# Mutating a minibinder against a molybdopterin synthase sulfur carrier subunit

The target is the molybdopterin synthase sulfur carrier subunit from Bacillaceae.

Target sequence: MINVLLFAELREQAGVSSIEIDGHGKKLSQIINILKKNYPELIINSDTMLAVNEEYADEDRMVFKGDQVALIPPVSGG

Starting minibinder sequence: SMSLKEIVEELERELAPPGLTYKEIMRIFMRLKRKLEKRIKEVLAANGGAVREAKRAAKRFFKLVVRALKRAQQ

Backbone model:
């Protein structure tokens, strides 16, 4: 299972702080598509930072069982 | 000016207090990220072989931020 951590408005949108996904051997882009399908209220766009195991990642990053994905939305305005 | 190591140490110090909010952590992150990016540019311009050092600093910097965000969610 992949553990997806949700922060800020994403937590409110999903109603949970984390989601478990069966996503071994998938790209982050595929994980995000599964999230959007199962939680259509989530707003994940190009401004959302992505991390895998506390490392910065892009959508091409492969994930494996036991990995932790973080979705980190920006803070608006200064 | 601050070295790469000093910027990472400053981030760690500013993220140490308990009870920081998501917004507070992201403000610290964005401010020090600008300093880090500027310093990385200077180091790479002065020494084109410093890529490993710059990558190491950036990885530690981002890891500290993600760990702080996870603690704030607790």
């Amino acid at each position: 299972m992949i553990n997806v951590l949700l922060f800020a408005e994403l937590r409110e949108q999903a109603g949970v702080s984390s989601i478990e996904i069966d996503g071994h051997g998938k790209k982050l882009s595929q994980i995000i598509n599964i999230l959007k399908k199962n939680y259509p209220e989530l707003i994940i766009n190009s401004d959302t930072m992505l991390a895998v195991n506390e490392e910065y990642a892009d959508e091409d990053r492969m994930v494996f069982k036991g990995d932790q994905v973080a979705l980190i939305p920006p803070v608006s305005g200064g | 000016s601050m070295s790469l190591k000093e910027i990472v140490e400053e981030l760690e110090r500013e993220l140490a207090p308990p009870g920081l909010t998501y917004k507070e952590i992201m403000r610290i992150f964005m401010r020090l990220k600008r300093k880090l990016e500027k310093r990385i540019k200077e180091v790479l311009a002065a020494n084109g072989g410093a890529v490993r050092e710059a990558k190491r600093a950036a990885k530690r910097f981002f890891k500290l931020v993600v760990r702080a965000l996870k603690r704030a969610q607790q």

All structures here are computed models, and the effects on binding are predictions that no experiment has checked.

## Hydrophobic contacts on the second and third helices

The first variant carries Y22V, in the binder's second helix, and ranks far worse than the starting design. Y22 lies against the target's F7, A8, I72, P73 and V75 and hydrogen-bonds to the backbone of P73. With valine, the binder has no reliable placement on the target. This short, branched side chain probably cannot span so broad a nonpolar patch.

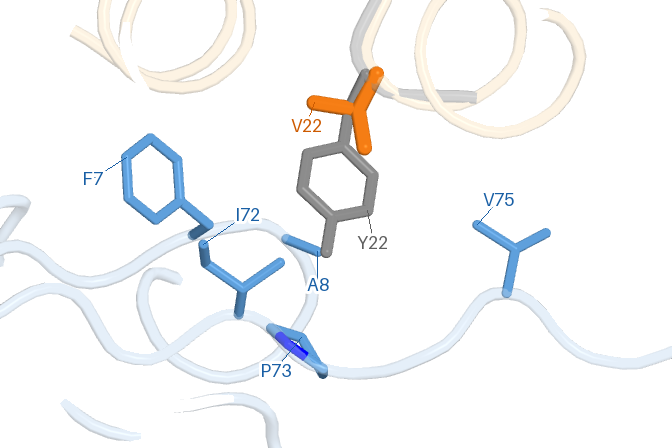
Y22V laid onto the starting pose, with the old side chain in gray, the new one in orange and target residues F7, A8, I72, P73 and V75 in blue. Dashes in these pictures mark polar contacts in a single prediction; the text goes by what most predictions agree on, which may be fewer bonds.

When F29V and L69F are made together, predicted affinity falls steeply. In the starting design, F29 on the second helix touches the target's M49, while L69 on the third meets its F7 and I72. The variant's position is too uncertain to assign new contacts. Valine may leave a gap and phenylalanine may crowd its neighbors, but their effects cannot be separated.

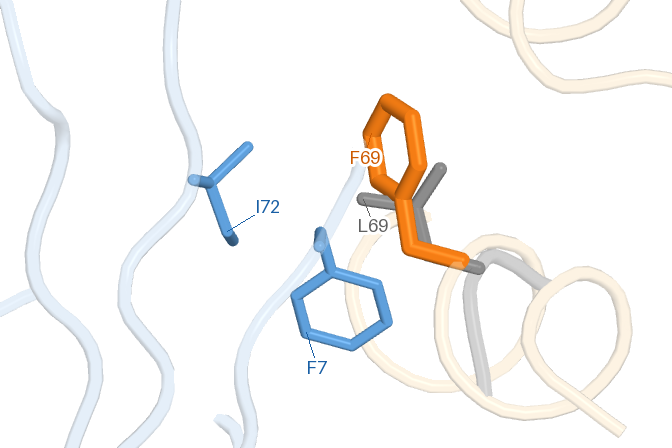
L69F laid onto the starting pose, beside target residues F7 and I72.

F29D, made alone, is predicted to be strongly deleterious. It replaces the ring beside the target's M49 with a small, charged group, and no convincing complex emerges. Aspartate is costly to remove from water and likely makes a poor partner for methionine.

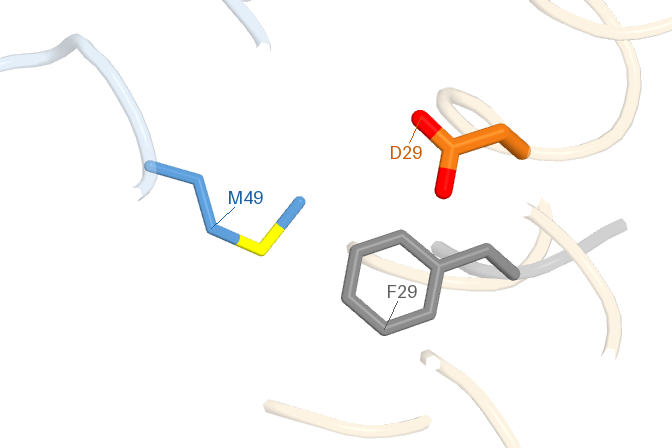
F29D beside target residue M49.

F62Y, on the third helix, ranks worse than the starting design. F62 rests on the target's M49, A51, E55 and Y56, whereas tyrosine keeps only M49 and Y56. The binder's Y22 also stops packing against the target's P73. Accommodating the added hydroxyl may shift the ring and disturb the fit farther away.

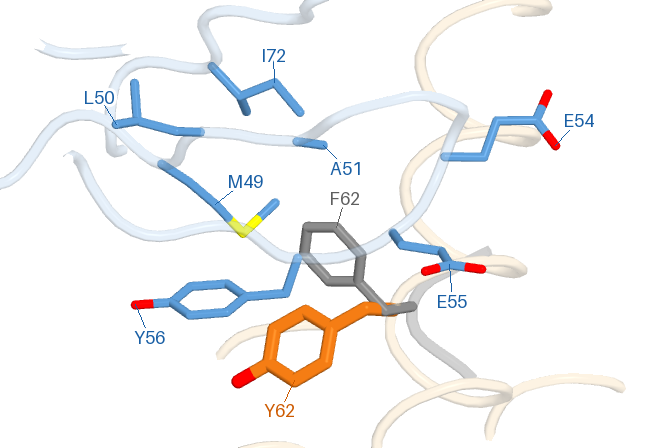
F62Y among target residues including M49, A51, E55 and Y56.

Pairing Y22E with K70Y sharply lowers predicted affinity. The original K70 touches the target's L5 and F7, forms a salt bridge with E54 and hydrogen-bonds to Q68. Tyrosine cannot supply that charge, and glutamate at binder position 22 brings a charge to a nonpolar patch. Either could explain why this variant lacks a dependable bound model.

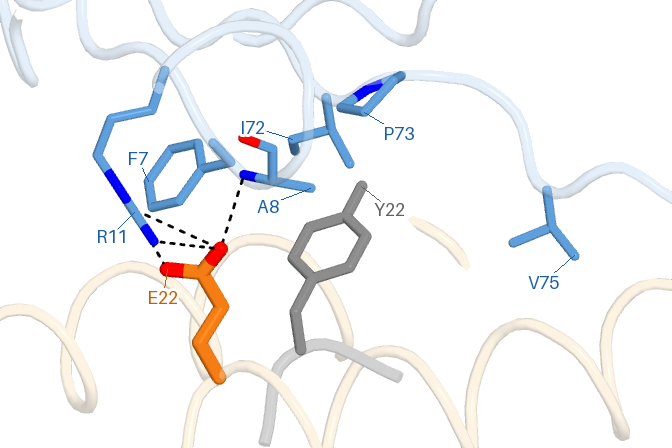
Y22E with target residues F7, A8, R11, I72, P73 and V75.

Y22N ranks far worse, and the starting design remains the best design so far. How the variant would sit on the target is unresolved. Asparagine can form hydrogen bonds, but it presumably offers too little nonpolar surface to replace a ring against the target's F7 and I72.

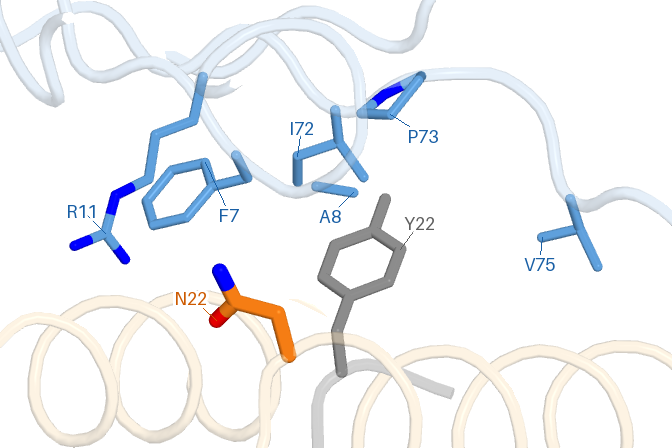
Y22N with target residues F7, A8, R11, I72, P73 and V75.

## The end of the third helix and a site off the interface

Q73N is predicted to be beneficial. Glutamine contacts the target's F7 and R11 and hydrogen-bonds to R11. Asparagine keeps these interactions and adds hydrogen bonds to the backbone of the target's L6 and from its own backbone to R11. Being one methylene shorter seems to place the amide better, a reminder that hydrogen bonds depend on distance and angle. This becomes the best design so far, and later variants inherit N73.

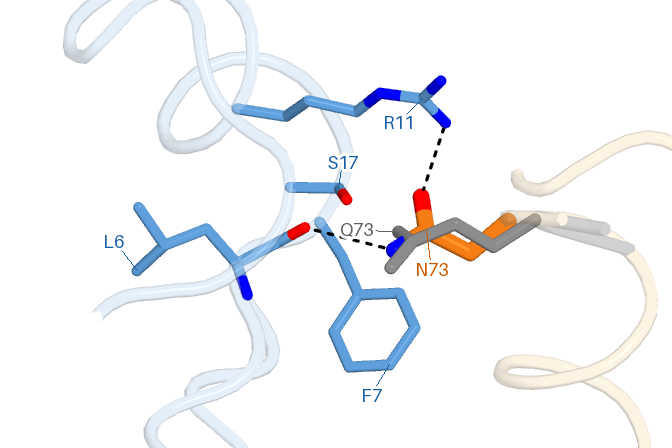
Q73N with target residues L6, F7, R11 and S17.

With K41R, on the second helix, predicted affinity stays about the same. Neither lysine nor arginine makes a lasting contact with the target. Elsewhere, the salt bridge between the binder's K59 and the target's E55 disappears, which suggests that it contributes little. The mutation is not kept.

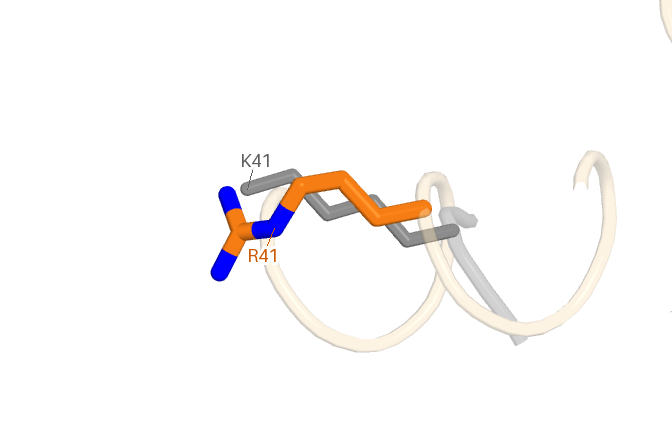
K41R, with no target residue near enough to show.

## The surfaces facing target F7, I72 and Y56

L69G ranks far below the best design so far. It removes the side chain that covers the target's F7 and I72, and the binder can no longer be placed with confidence. Glycine also favors flexibility, so a less stable third helix may compound the lost packing.

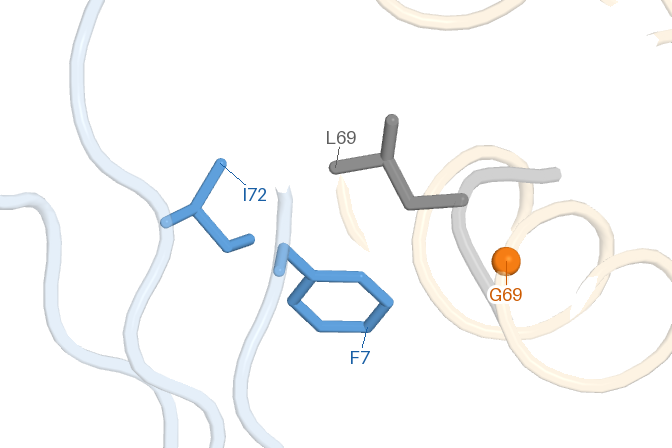
L69G beside target residues F7 and I72.

Y22W is predicted to be highly deleterious. Tyrosine's fit against the target's F7, A8, I72, P73 and V75 gives way to an uncertain arrangement. Aromatic character alone is apparently insufficient, perhaps because tryptophan's fused rings are too bulky here.

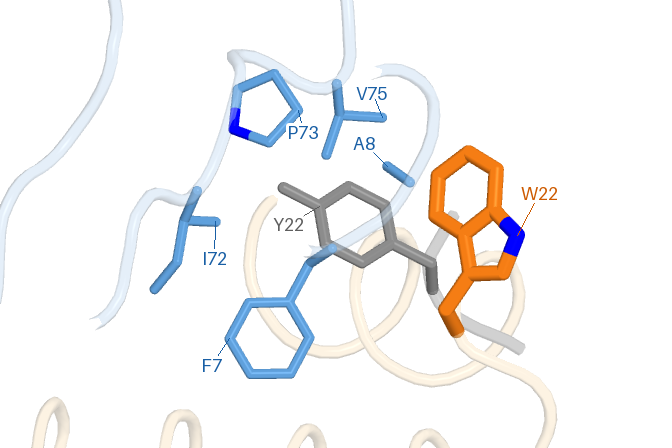
Y22W with target residues F7, A8, I72, P73 and V75.

The combination of F62Y and N73D ranks far worse, with no trustworthy model of its contacts. F62Y is already predicted to be deleterious alone in the starting design. Aspartate might seem a natural partner for the target's R11, but its side chain cannot donate a hydrogen bond, as N73 probably does to the target's L6 backbone. Its share of the loss is unknown.

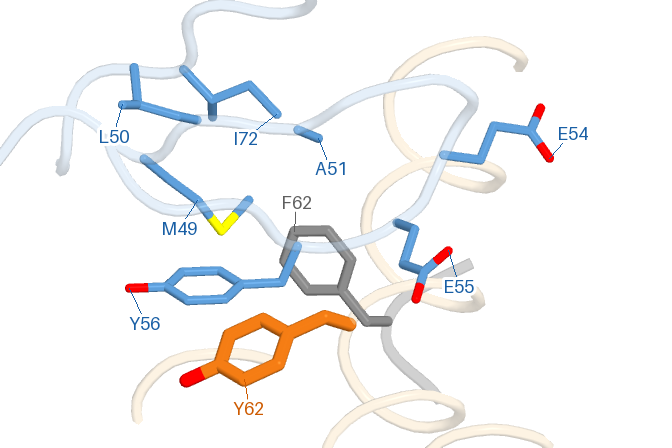
F62Y in the variant with N73D, near target residues including A51, E55 and Y56.

Predicted affinity falls a long way with F62L. In the best design so far, F62 touches the target's A51, E55 and Y56. Leucine keeps E55 and Y56 and picks up M49 and E54, but loses A51, while the binder's R67 stops packing against the target's E54. These exchanges hardly explain so large a drop, though the flat shape of the ring may matter.

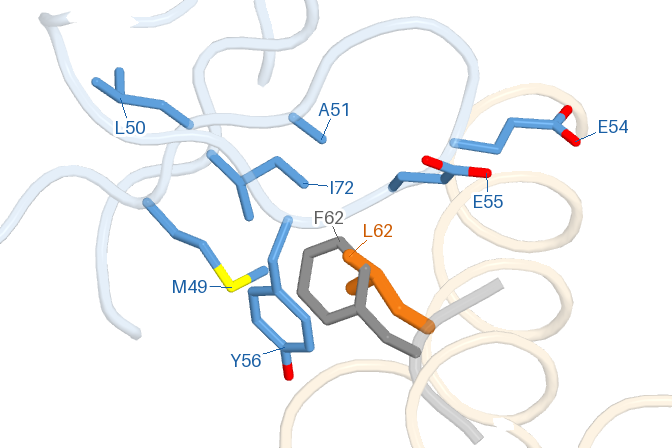
F62L among target residues including M49, A51, E54, E55 and Y56.

## Around target M49 and E54

I40A and V65F together raise predicted affinity. Binder position 40 has no persistent target contact before or after. V65 has none either, but F65 reaches from the third helix to the target's M49 and I72, and the binder's M26 switches from I72 to M49. The added hydrophobic packing is a plausible cause, although no variant separates it from an indirect effect of I40A. Both mutations join Q73N in the best design so far.

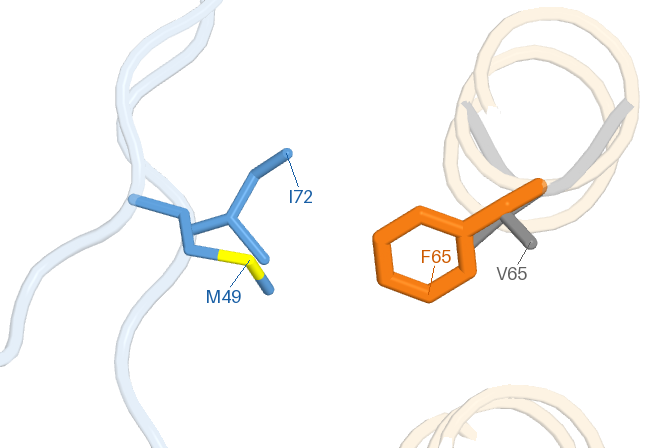
V65F beside target residues M49 and I72.

Against this new background, F62S ranks far worse. The ring covers the target's A51, E54, E55 and Y56, while serine packs only against Y56 and hydrogen-bonds to the E54 backbone. The binder also gains contacts from F29 to target Y56 and from K70 to target F7, plus a hydrogen bond between the backbones of K63 and target E54. These additions apparently cannot make up for the missing ring.

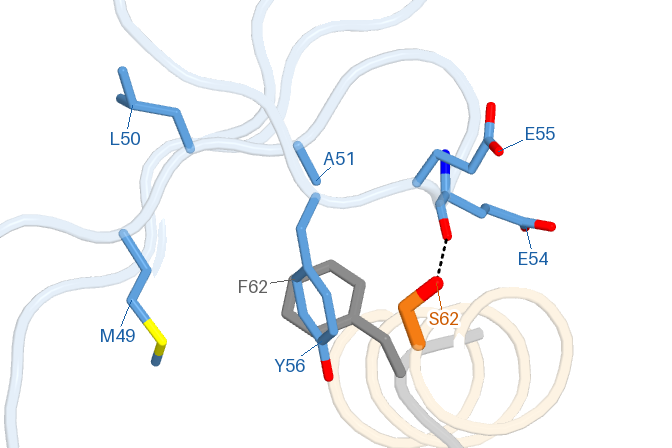
F62S among target residues including A51, E54, E55 and Y56.

## Along the second helix and back to the third

Y22F is predicted to be neutral. Phenylalanine still meets the target's F7, A8, I72 and P73, but the hydrogen bond to P73 is gone, and neither it nor the binder's K23 touches the target's V75. Set beside the valine, asparagine and tryptophan results, this suggests that a six-membered aromatic ring matters much more than the hydroxyl. The best design so far retains Y22.

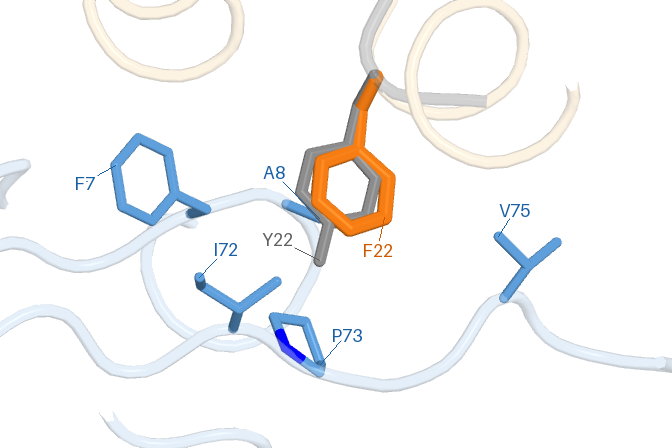
Y22F with target residues F7, A8, I72, P73 and V75.

A46V leaves the ranking essentially unchanged and is not carried forward. Neither side chain at this second-helix position consistently reaches the target, so the extra methyl groups probably have little bearing on the interface.

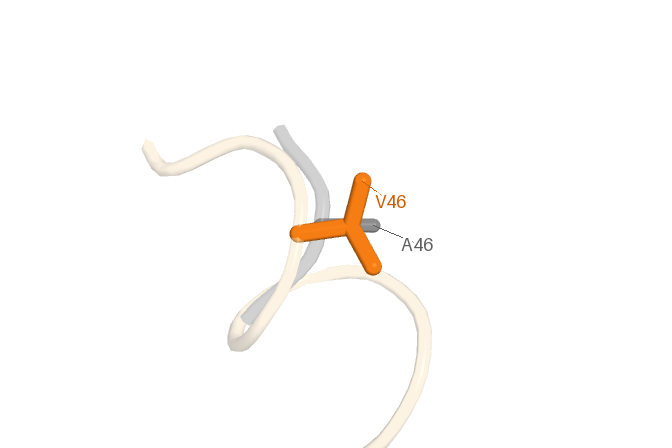
A46V, with no target residue near enough to show.

V66M lowers predicted affinity. On the third helix, valine touches only the target's E54, while methionine also reaches A51 and I72. The binder's F62 gains contact with target M49, but its M26 loses that contact and its R67 no longer packs against target E54. The longer side chain may win its new contacts by displacing well-seated neighbors, and V66 stays.

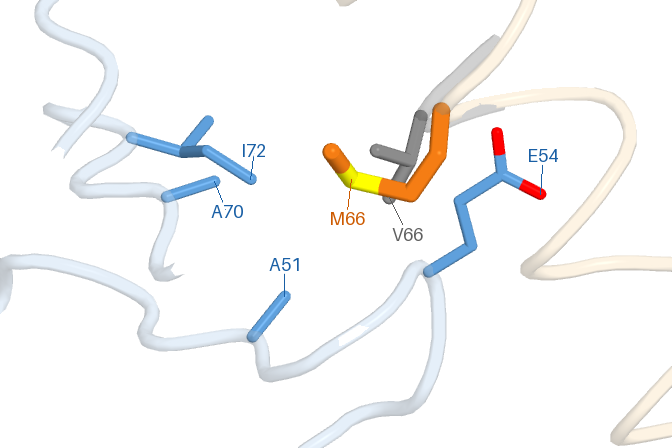
V66M with target residues A51, E54, A70 and I72.

## The whole interface

The best design overall carries I40A, V65F and Q73N. It ranks far better than the starting design, and its interface is predicted with confidence.

Final sequence: SMSLKEIVEELERELAPPGLTYKEIMRIFMRLKRKLEKRAKEVLAANGGAVREAKRAAKRFFKLFVRALKRANQ

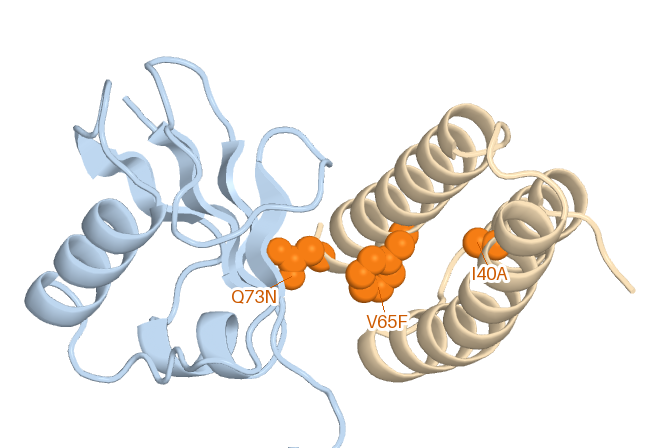
The final complex, with the target in pale blue, the binder in pale orange and the side chains changed by I40A, V65F and Q73N as orange spheres.

The predictions favor a binder that covers the target's nonpolar surface with closely fitted side chains. Binder position 22 calls for tyrosine or phenylalanine against the target's F7, A8, I72 and P73, with leucine at 69 sharing F7 and I72. At binder position 62, phenylalanine outranks tyrosine, leucine and serine over the target's A51 and Y56. The binder's M26, F29 and F65 gather around the target's M49, though the support for F65 comes only in combination with I40A.

Among the polar contacts, the models prefer asparagine at binder position 73, hydrogen-bonded to the target's L6 backbone and R11. They also retain salt bridges from the binder's R67 and K70 to the target's E54, although neither is tested alone. The predictions argue against small or charged replacements for the hydrophobic anchors, and against extra bulk where the fit already seems close, as with tryptophan at 22 or methionine at 66.